# Side-chain changes in a minibinder for a DUF2190 protein

Target, a DUF2190 domain-containing protein from Hyphomicrobiales: MSYALNRDIRSFEAASAIGGYLIVAASGTAGAIAAAVAKKGFGVAERVGSEAGQMCDVTVAGMTEVIAGGDLDFDDPVTADDSGRAVKAVAVAGETVRIVGFIRAEGTTGDILPIQVAPSLLVTPA

Starting design, an 88-residue helical minibinder: SEKEFEEAMEIIEGFSRAEILDFILYMMANSPDFAEFFFSQWDEIVQMSPEELAELMREAAEKEGMELFAELFEEFLEWREEQKAKKQ

A model of the two together, with the target as the first chain:
């Protein structure tokens, strides 16, 4: 059994070039995706990414790899930074943050790390 | 409210297929419940007409919450206008 074999991968048209291992979200144009920004995201682009106008394979559930945008520890909940890299999700009082998944190894900016992609929210009461 | 939901649906029924997909992607990036709903049907969604997608939007709202749906739609419209303003 390999945990990577339980991935759910879907294809979406890319509005712009998307580097591999980046978190993706709505672009707001043409029914297409882009690298995510600021606490938004629903999946992680596969290693090859995509060119603008091409279909991008995206892991929407299960194990894959993501580029770290900062220091991460095992099991940290992650969301996107302004470049689509994974950063530790932090919800201040009264905030709700969309979680893309949970990191499965420690690392730092630029490392490619295992992530369990799972739709979730991080909520901190006021 | 049901009123806000029906107002949103009137606008969505005038959307192109691409515009409806933009809203679906927005909901998926902001709500895990809507993300799971749409992922489960993605093979069908990519083949749906605008009319079929609009009916799916009603189903999504009924299942996951009409109030949240309407809130996300209003946020989507504001966000989309911000994205257009950034393109000079």

The site on the target centred on a hydrophobic strand surface formed by Phe12, Ala25, Ala26, Ile33 and Phe42. Around it lay a loop of small residues from Ser27 to Ala32, a loop carrying Lys40 and Gly41, the Pro119–Leu121 segment, and Arg10, Val60 and Arg98. The binder covered this site with helices 2, 3 and 5.

All structures and outcomes were computed, so statements about binding describe predicted interface quality and have not been tested experimentally. Each design was made from the current lead, initially the starting design, and compared with it.

## The end of helix 2 and its neighbours

With A29E and W42P swapped in, the design ended up a far weaker predicted binder. Binder Ala29 had rested against target Ala25 and Gly41, sharing a backbone hydrogen bond with the latter, while binder Trp42 had covered target Arg10 and Phe12. The variant could not be placed reliably. Crowding by glutamate and distortion of helix 3 by proline were both plausible causes.

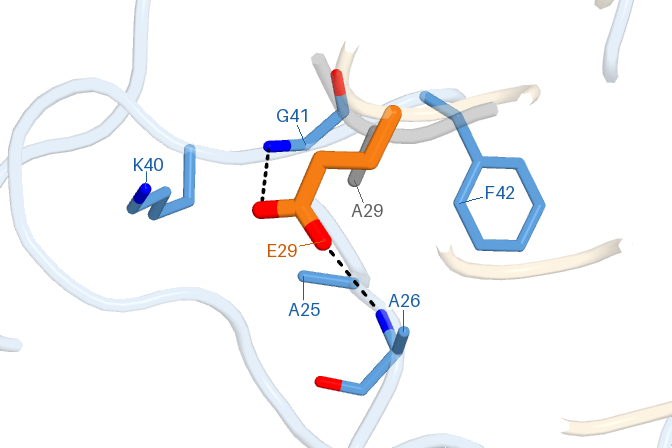
A29E beside target Ala25, Lys40 and Gly41, with the old side chain in gray, the new one in orange and target residues in blue. These views use one predicted model apiece and draw its polar contacts as dashes; a bond that most other predictions lack is treated as absent in the text.

The A29L and R80M variant seemed, in the prediction, to bind far less strongly than the current lead, and its position on the target was uncertain. Binder Arg80 had only grazed target Gly28, so leucine's bulk in the space alanine had occupied was the likelier cause, although the changes were not separated.

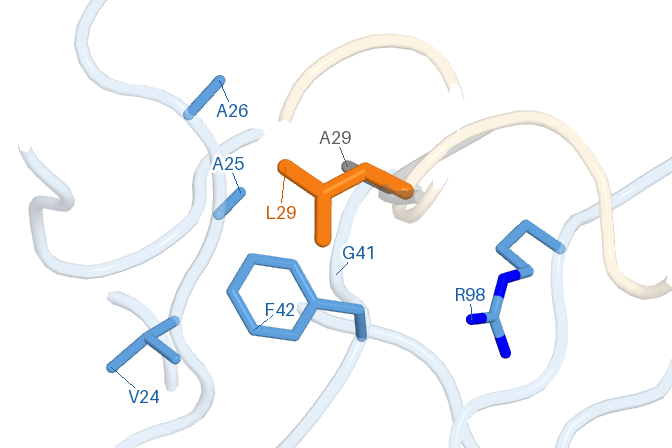
A29L, laid onto the earlier design's pose, with target Ala25, Gly41 and Phe42.

Together, N30E and W79Q made predicted binding much worse. Binder Asn30 had hydrogen-bonded to target Lys40, and binder Trp79 in helix 5 had lain over target Ala26, Ser27 and Gly28. No dependable complex emerged. Glutamine may have been a poor substitute for the flat ring, and any attraction between glutamate and the lysine was evidently insufficient.

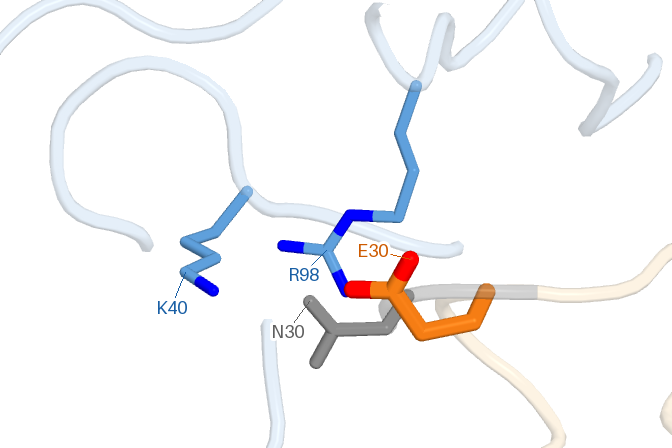
N30E with target Lys40 and Arg98.

Swapping in N30V and F39L gave a stronger predicted binder, which became the current lead. Binder Val30 touched target Lys40 without the former hydrogen bond, and binder Tyr26 joined it there. Binder Leu39 kept the contact with target Val60 and the backbone bond to Arg10, but no longer reached Phe42. Binder Glu36 left target Pro119, and binder Asp43 lost its salt bridge to target Arg10. Nonpolar packing along the lysine's carbon chain may have outweighed these losses.

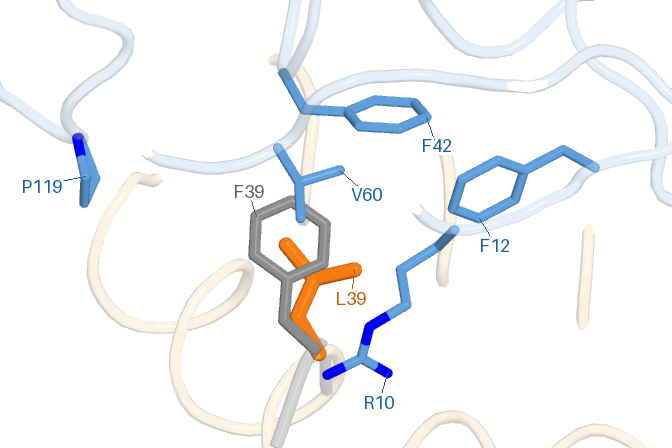
F39L among target Arg10, Phe42 and Val60.

The A29Q and V30Y variant appeared in the model to bind less strongly than the current lead. Binder Gln29 hydrogen-bonded to the backbone of target Ala26 but lost the backbone pairing with Gly41. Binder Tyr30 bonded to target Lys40, while binder Tyr26 lost contact with it. The larger side chains may have displaced the end of the helix.

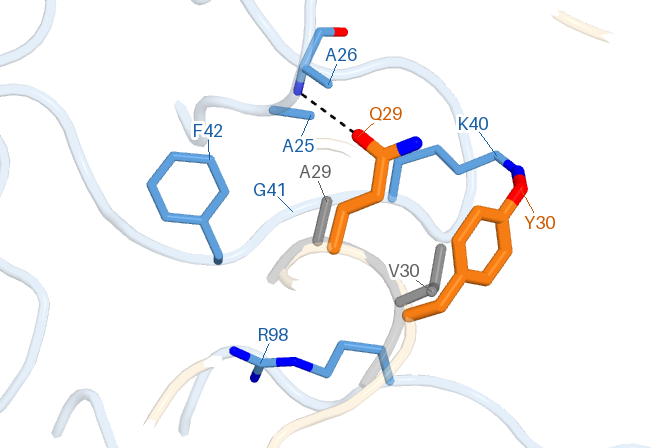
A29Q and V30Y with target Ala26, Lys40 and Gly41.

## Helix 2 between the target's Ser27–Ala32 loop and Lys40

Introducing A18K and D22N made computed binding far worse, with no reliable placement of the binder. Binder Ala18 had touched target Ala30, and binder Asp22 had hydrogen-bonded to the backbone of target Thr29 and Gly31. Exposed loop amides generally suit a carboxylate, so removing that charge while adding a long, positive neighbour may have spoiled the fit.

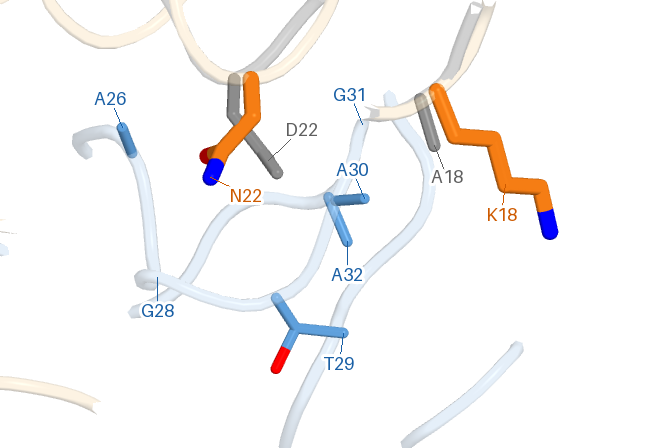
D22N and A18K beside the target loop from Gly28 to Ala32.

With A29S and Q83R, the design ended up a stronger predicted binder, and both changes were carried forward. Binder Ser29 preserved the backbone pairing with target Gly41 and added a hydrogen bond to the backbone of Ala26. Binder Arg83 reached the backbone of target Ser27, whereas glutamine had made no lasting contact. Either new bond could have contributed.

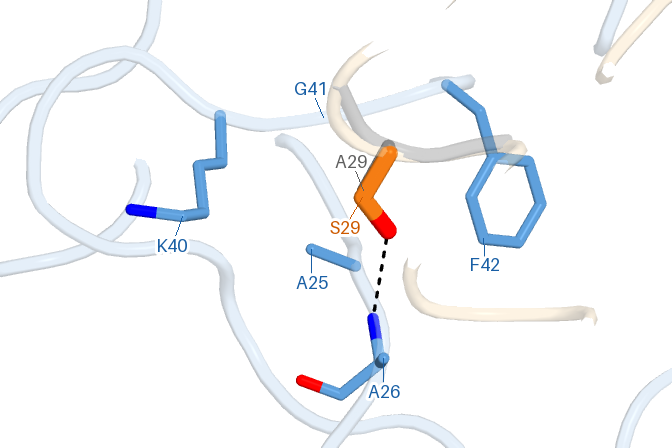
A29S with target Ala25, Ala26 and Gly41.

The D22T and S29K variant was predicted to bind far less strongly than the current lead, and yielded no trustworthy complex. Threonine lacked the carboxylate that had faced the target loop, and lysine was probably too long for serine's place beside target Ala25 and Gly41.

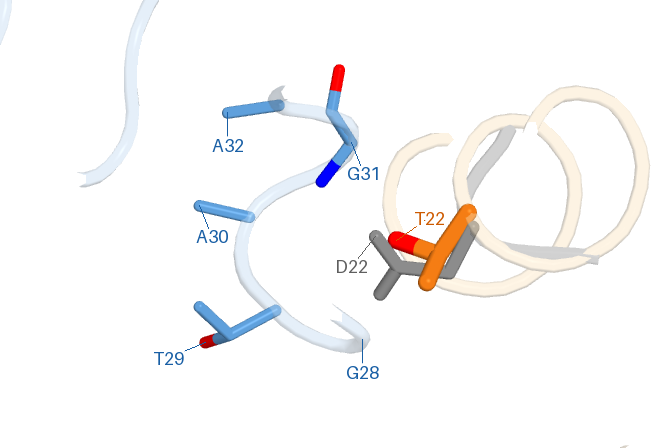
D22T, laid onto the earlier design's pose, with target Gly28, Thr29 and Gly31.

The changes S29W and V30E made modelled binding much worse. Binder Trp29 spread across target Ala25, Ala26, Lys40, Gly41 and Phe42, but the hydrogen bonds of Ser29 were gone. Binder Glu30 formed salt bridges with target Lys40 and Arg98, and binder Tyr26 left the lysine. Broader contact and paired charges apparently could not replace a close approach to the target backbone.

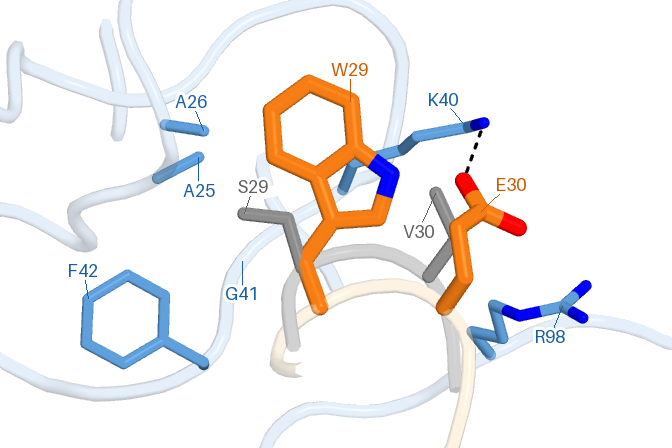
S29W and V30E with target Ala26, Lys40, Gly41 and Arg98.

Swapping in Y26L and W42Q left a far weaker predicted binder with no well-defined position. Binder Tyr26 had leaned on target Lys40, and binder Trp42 on target Phe12. Removing aromatic surface from both helices probably cost packing, though the share of each change was unknown.

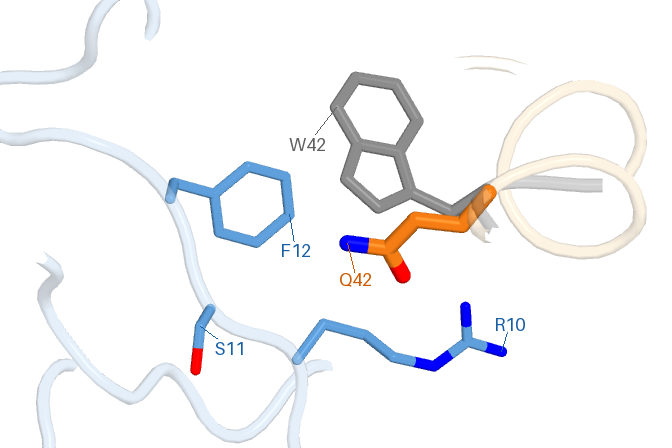
W42Q, laid onto the earlier design's pose, with target Arg10, Ser11 and Phe12.

The D22N and V30N variant seemed, by computation, to bind less strongly than the current lead. Binder Asn22 kept the backbone bonds to target Thr29 and Gly31 and added one to Gly28. Binder Asn30 bonded to target Lys40, but binder Tyr26 no longer touched it. The cost may therefore have come from the missing charge at the loop or from poorer packing around the lysine.

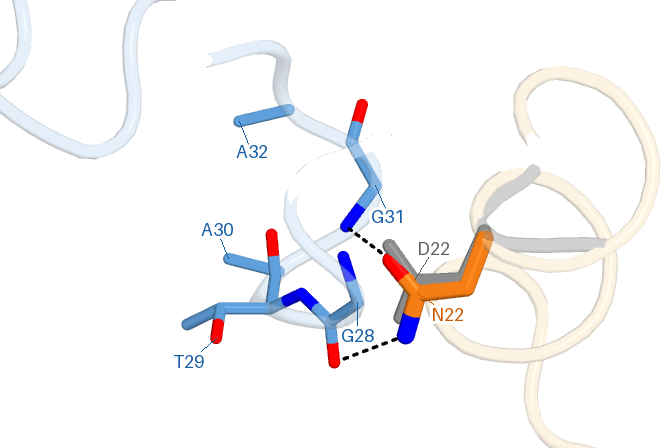
D22N with target Gly28, Thr29 and Gly31.

Combining Y26N and S29D made predicted binding far worse. Binder Asn26 only brushed target Ala26, and neither it nor binder Val30 lay against target Lys40. Binder Asp29 formed a salt bridge with target Arg98 and bonded to the backbone of Gly41 and Phe42, giving up serine's bond to Ala26 and the backbone-to-backbone pairing. This suggested a less favorable seating of helix 2.

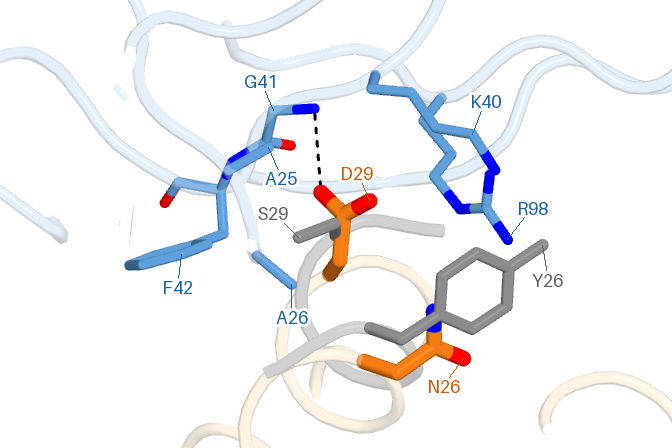
S29D and Y26N with target Lys40, Gly41, Phe42 and Arg98.

With D22E and V30N in place, the design ended up a much weaker predicted binder. Binder Glu22 touched target Gly28 but made none of aspartate's hydrogen bonds to the loop. Binder Asn30 again bonded to target Lys40 as binder Tyr26 lost contact. Because V30N had cost less alongside D22N, glutamate's extra length was the probable source of the larger drop.

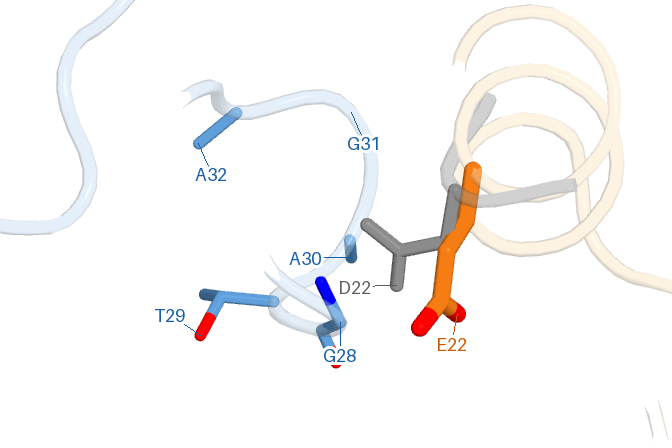
D22E with target Gly28, Thr29 and Gly31.

## The flanking helices and the hydrophobic centre

The E2S and W79F variant was predicted to bind more strongly than the current lead and replaced it. Binder position 2 made no steady contact with the target before or after. Binder Phe79 covered target Ala26, Ser27 and Gly28 as tryptophan had, and binder Asp22 gained a bond to the backbone of target Ala30. The smaller ring may have let the loop settle better, although an indirect effect of E2S was not excluded.

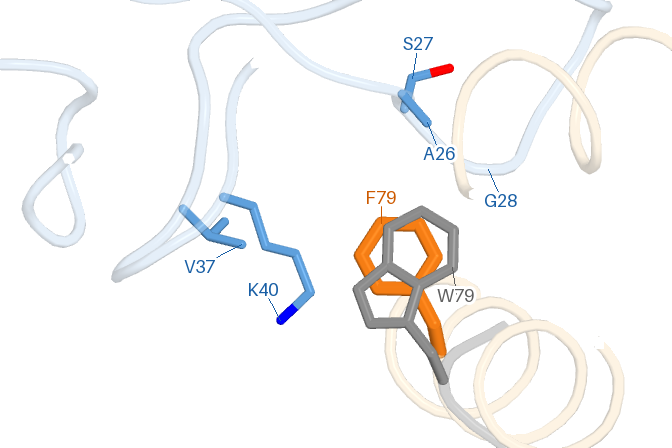
W79F with target Ala26, Ser27 and Gly28.

The pair E36D and Q47R made little difference to predicted binding and was not kept. Binder Glu36, which in the current lead again rested on target Pro119, gave way to an aspartate that scarcely reached it. Binder position 47 stayed clear of the target. The proline contact thus seemed to contribute little.

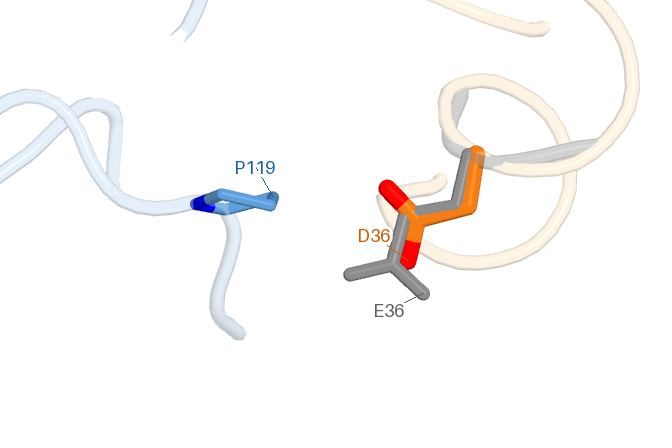
E36D beside target Pro119.

Swapping in S29T and E36D produced a weaker predicted binder. Binder Thr29 retained serine's hydrogen bonds and added contacts with target Lys40 and Arg98, while binder Tyr26 left the lysine and binder Asp36 lay off the target. Since E36D had appeared harmless in the preceding design, threonine's added methyl group was the likelier cause, perhaps through crowding near the lysine.

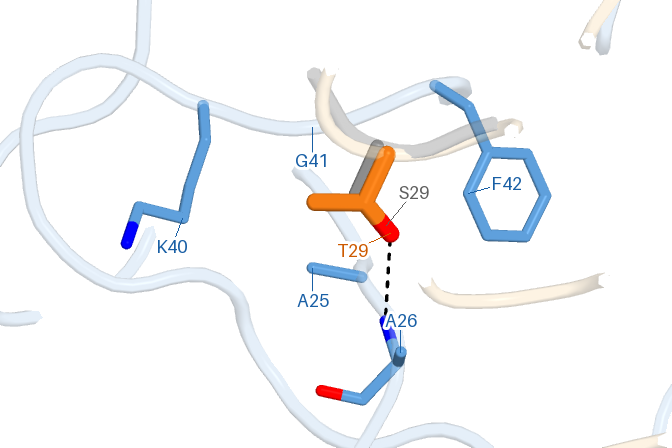
S29T with target Ala25, Ala26, Lys40 and Gly41.

The L25M and P32M variant appeared in the model to bind less strongly than the current lead. Binder Met25 kept most of leucine's contacts and touched target Gly31, but missed Phe42. Binder Met32 stayed on target Pro119–Leu121 but lost Arg98. Binder Met28 also left target Phe12, while binder Trp42 and Asp43 engaged target Arg10. Looser central packing or the loss of proline's rigidity may have outweighed these gains.

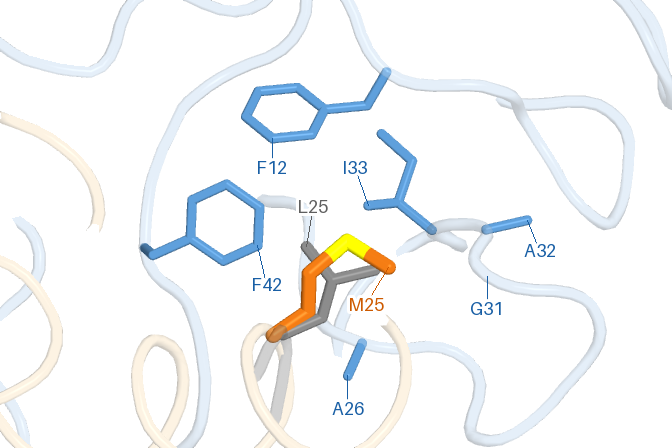
L25M among target Phe12, Ile33 and Phe42.

Together, L25D and S29A made computed binding far worse, and the binder could not be positioned with confidence. Binder Leu25 had been surrounded by target Phe12, Ala26, Ala32, Ile33 and Phe42, a poor environment for a carboxylate. Alanine at binder position 29 lacked serine's hydroxyl but had been tolerated earlier, so the aspartate probably did most of the damage.

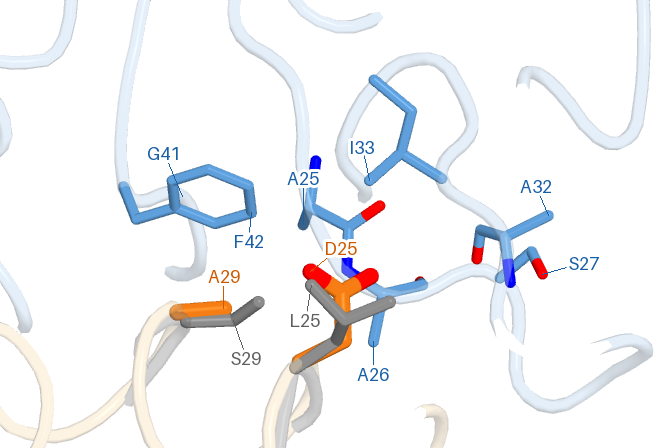
L25D and S29A, laid onto the earlier design's pose, with target Ala26, Ile33, Gly41 and Phe42.

## The interface as a whole

The best design was the one that added E2S and W79F to N30V, F39L, A29S and Q83R. It was predicted to bind far better than the starting design, and its interface was modelled with confidence.

Its sequence was: SSKEFEEAMEIIEGFSRAEILDFILYMMSVSPDFAEFFLSQWDEIVQMSPEELAELMREAAEKEGMELFAELFEEFLEFREERKAKKQ

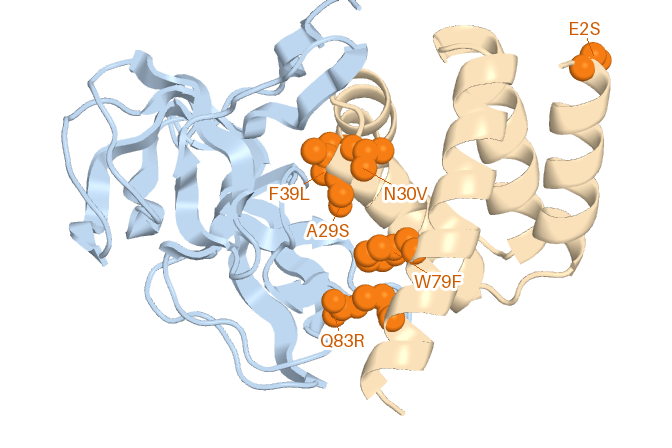
The whole final complex, with the target in pale blue, the binder in pale orange and side chains that differ from the start as orange spheres.

The predictions favored an interface carried by binder helix 2. Leu25 and Met28 supplied nonpolar side chains for the patch around target Phe12 and Phe42. Binder position 22 did best with aspartate, a short hydrogen-bond acceptor matched to the backbone of target Thr29–Gly31. Binder position 29 called for a very small residue, serine in the best design, that preserved the backbone pairing with target Gly41. Target Lys40 was best met by packing from binder Tyr26 and Val30.

On the binder's flanks, the favored arrangement had Pro32 against target Arg98 and Pro119–Leu121, Leu39 against target Val60, and Trp42 against target Phe12. Helix 5 offered an aromatic ring at position 79 to target Ala26–Gly28, and a long hydrogen-bond donor at position 83 to target Ser27. Binder positions 36 and 47 tolerated the changes tried together there.

The predictions disfavored designs with anything larger than serine at binder position 29, a charge at 25, a replacement for Asp22, or the loss of aromatic rings at 26, 42 or 79, although changes came in pairs and individual effects remained inferences. Added salt bridges and hydrogen bonds did not rescue designs that had lost the close fit of helix 2.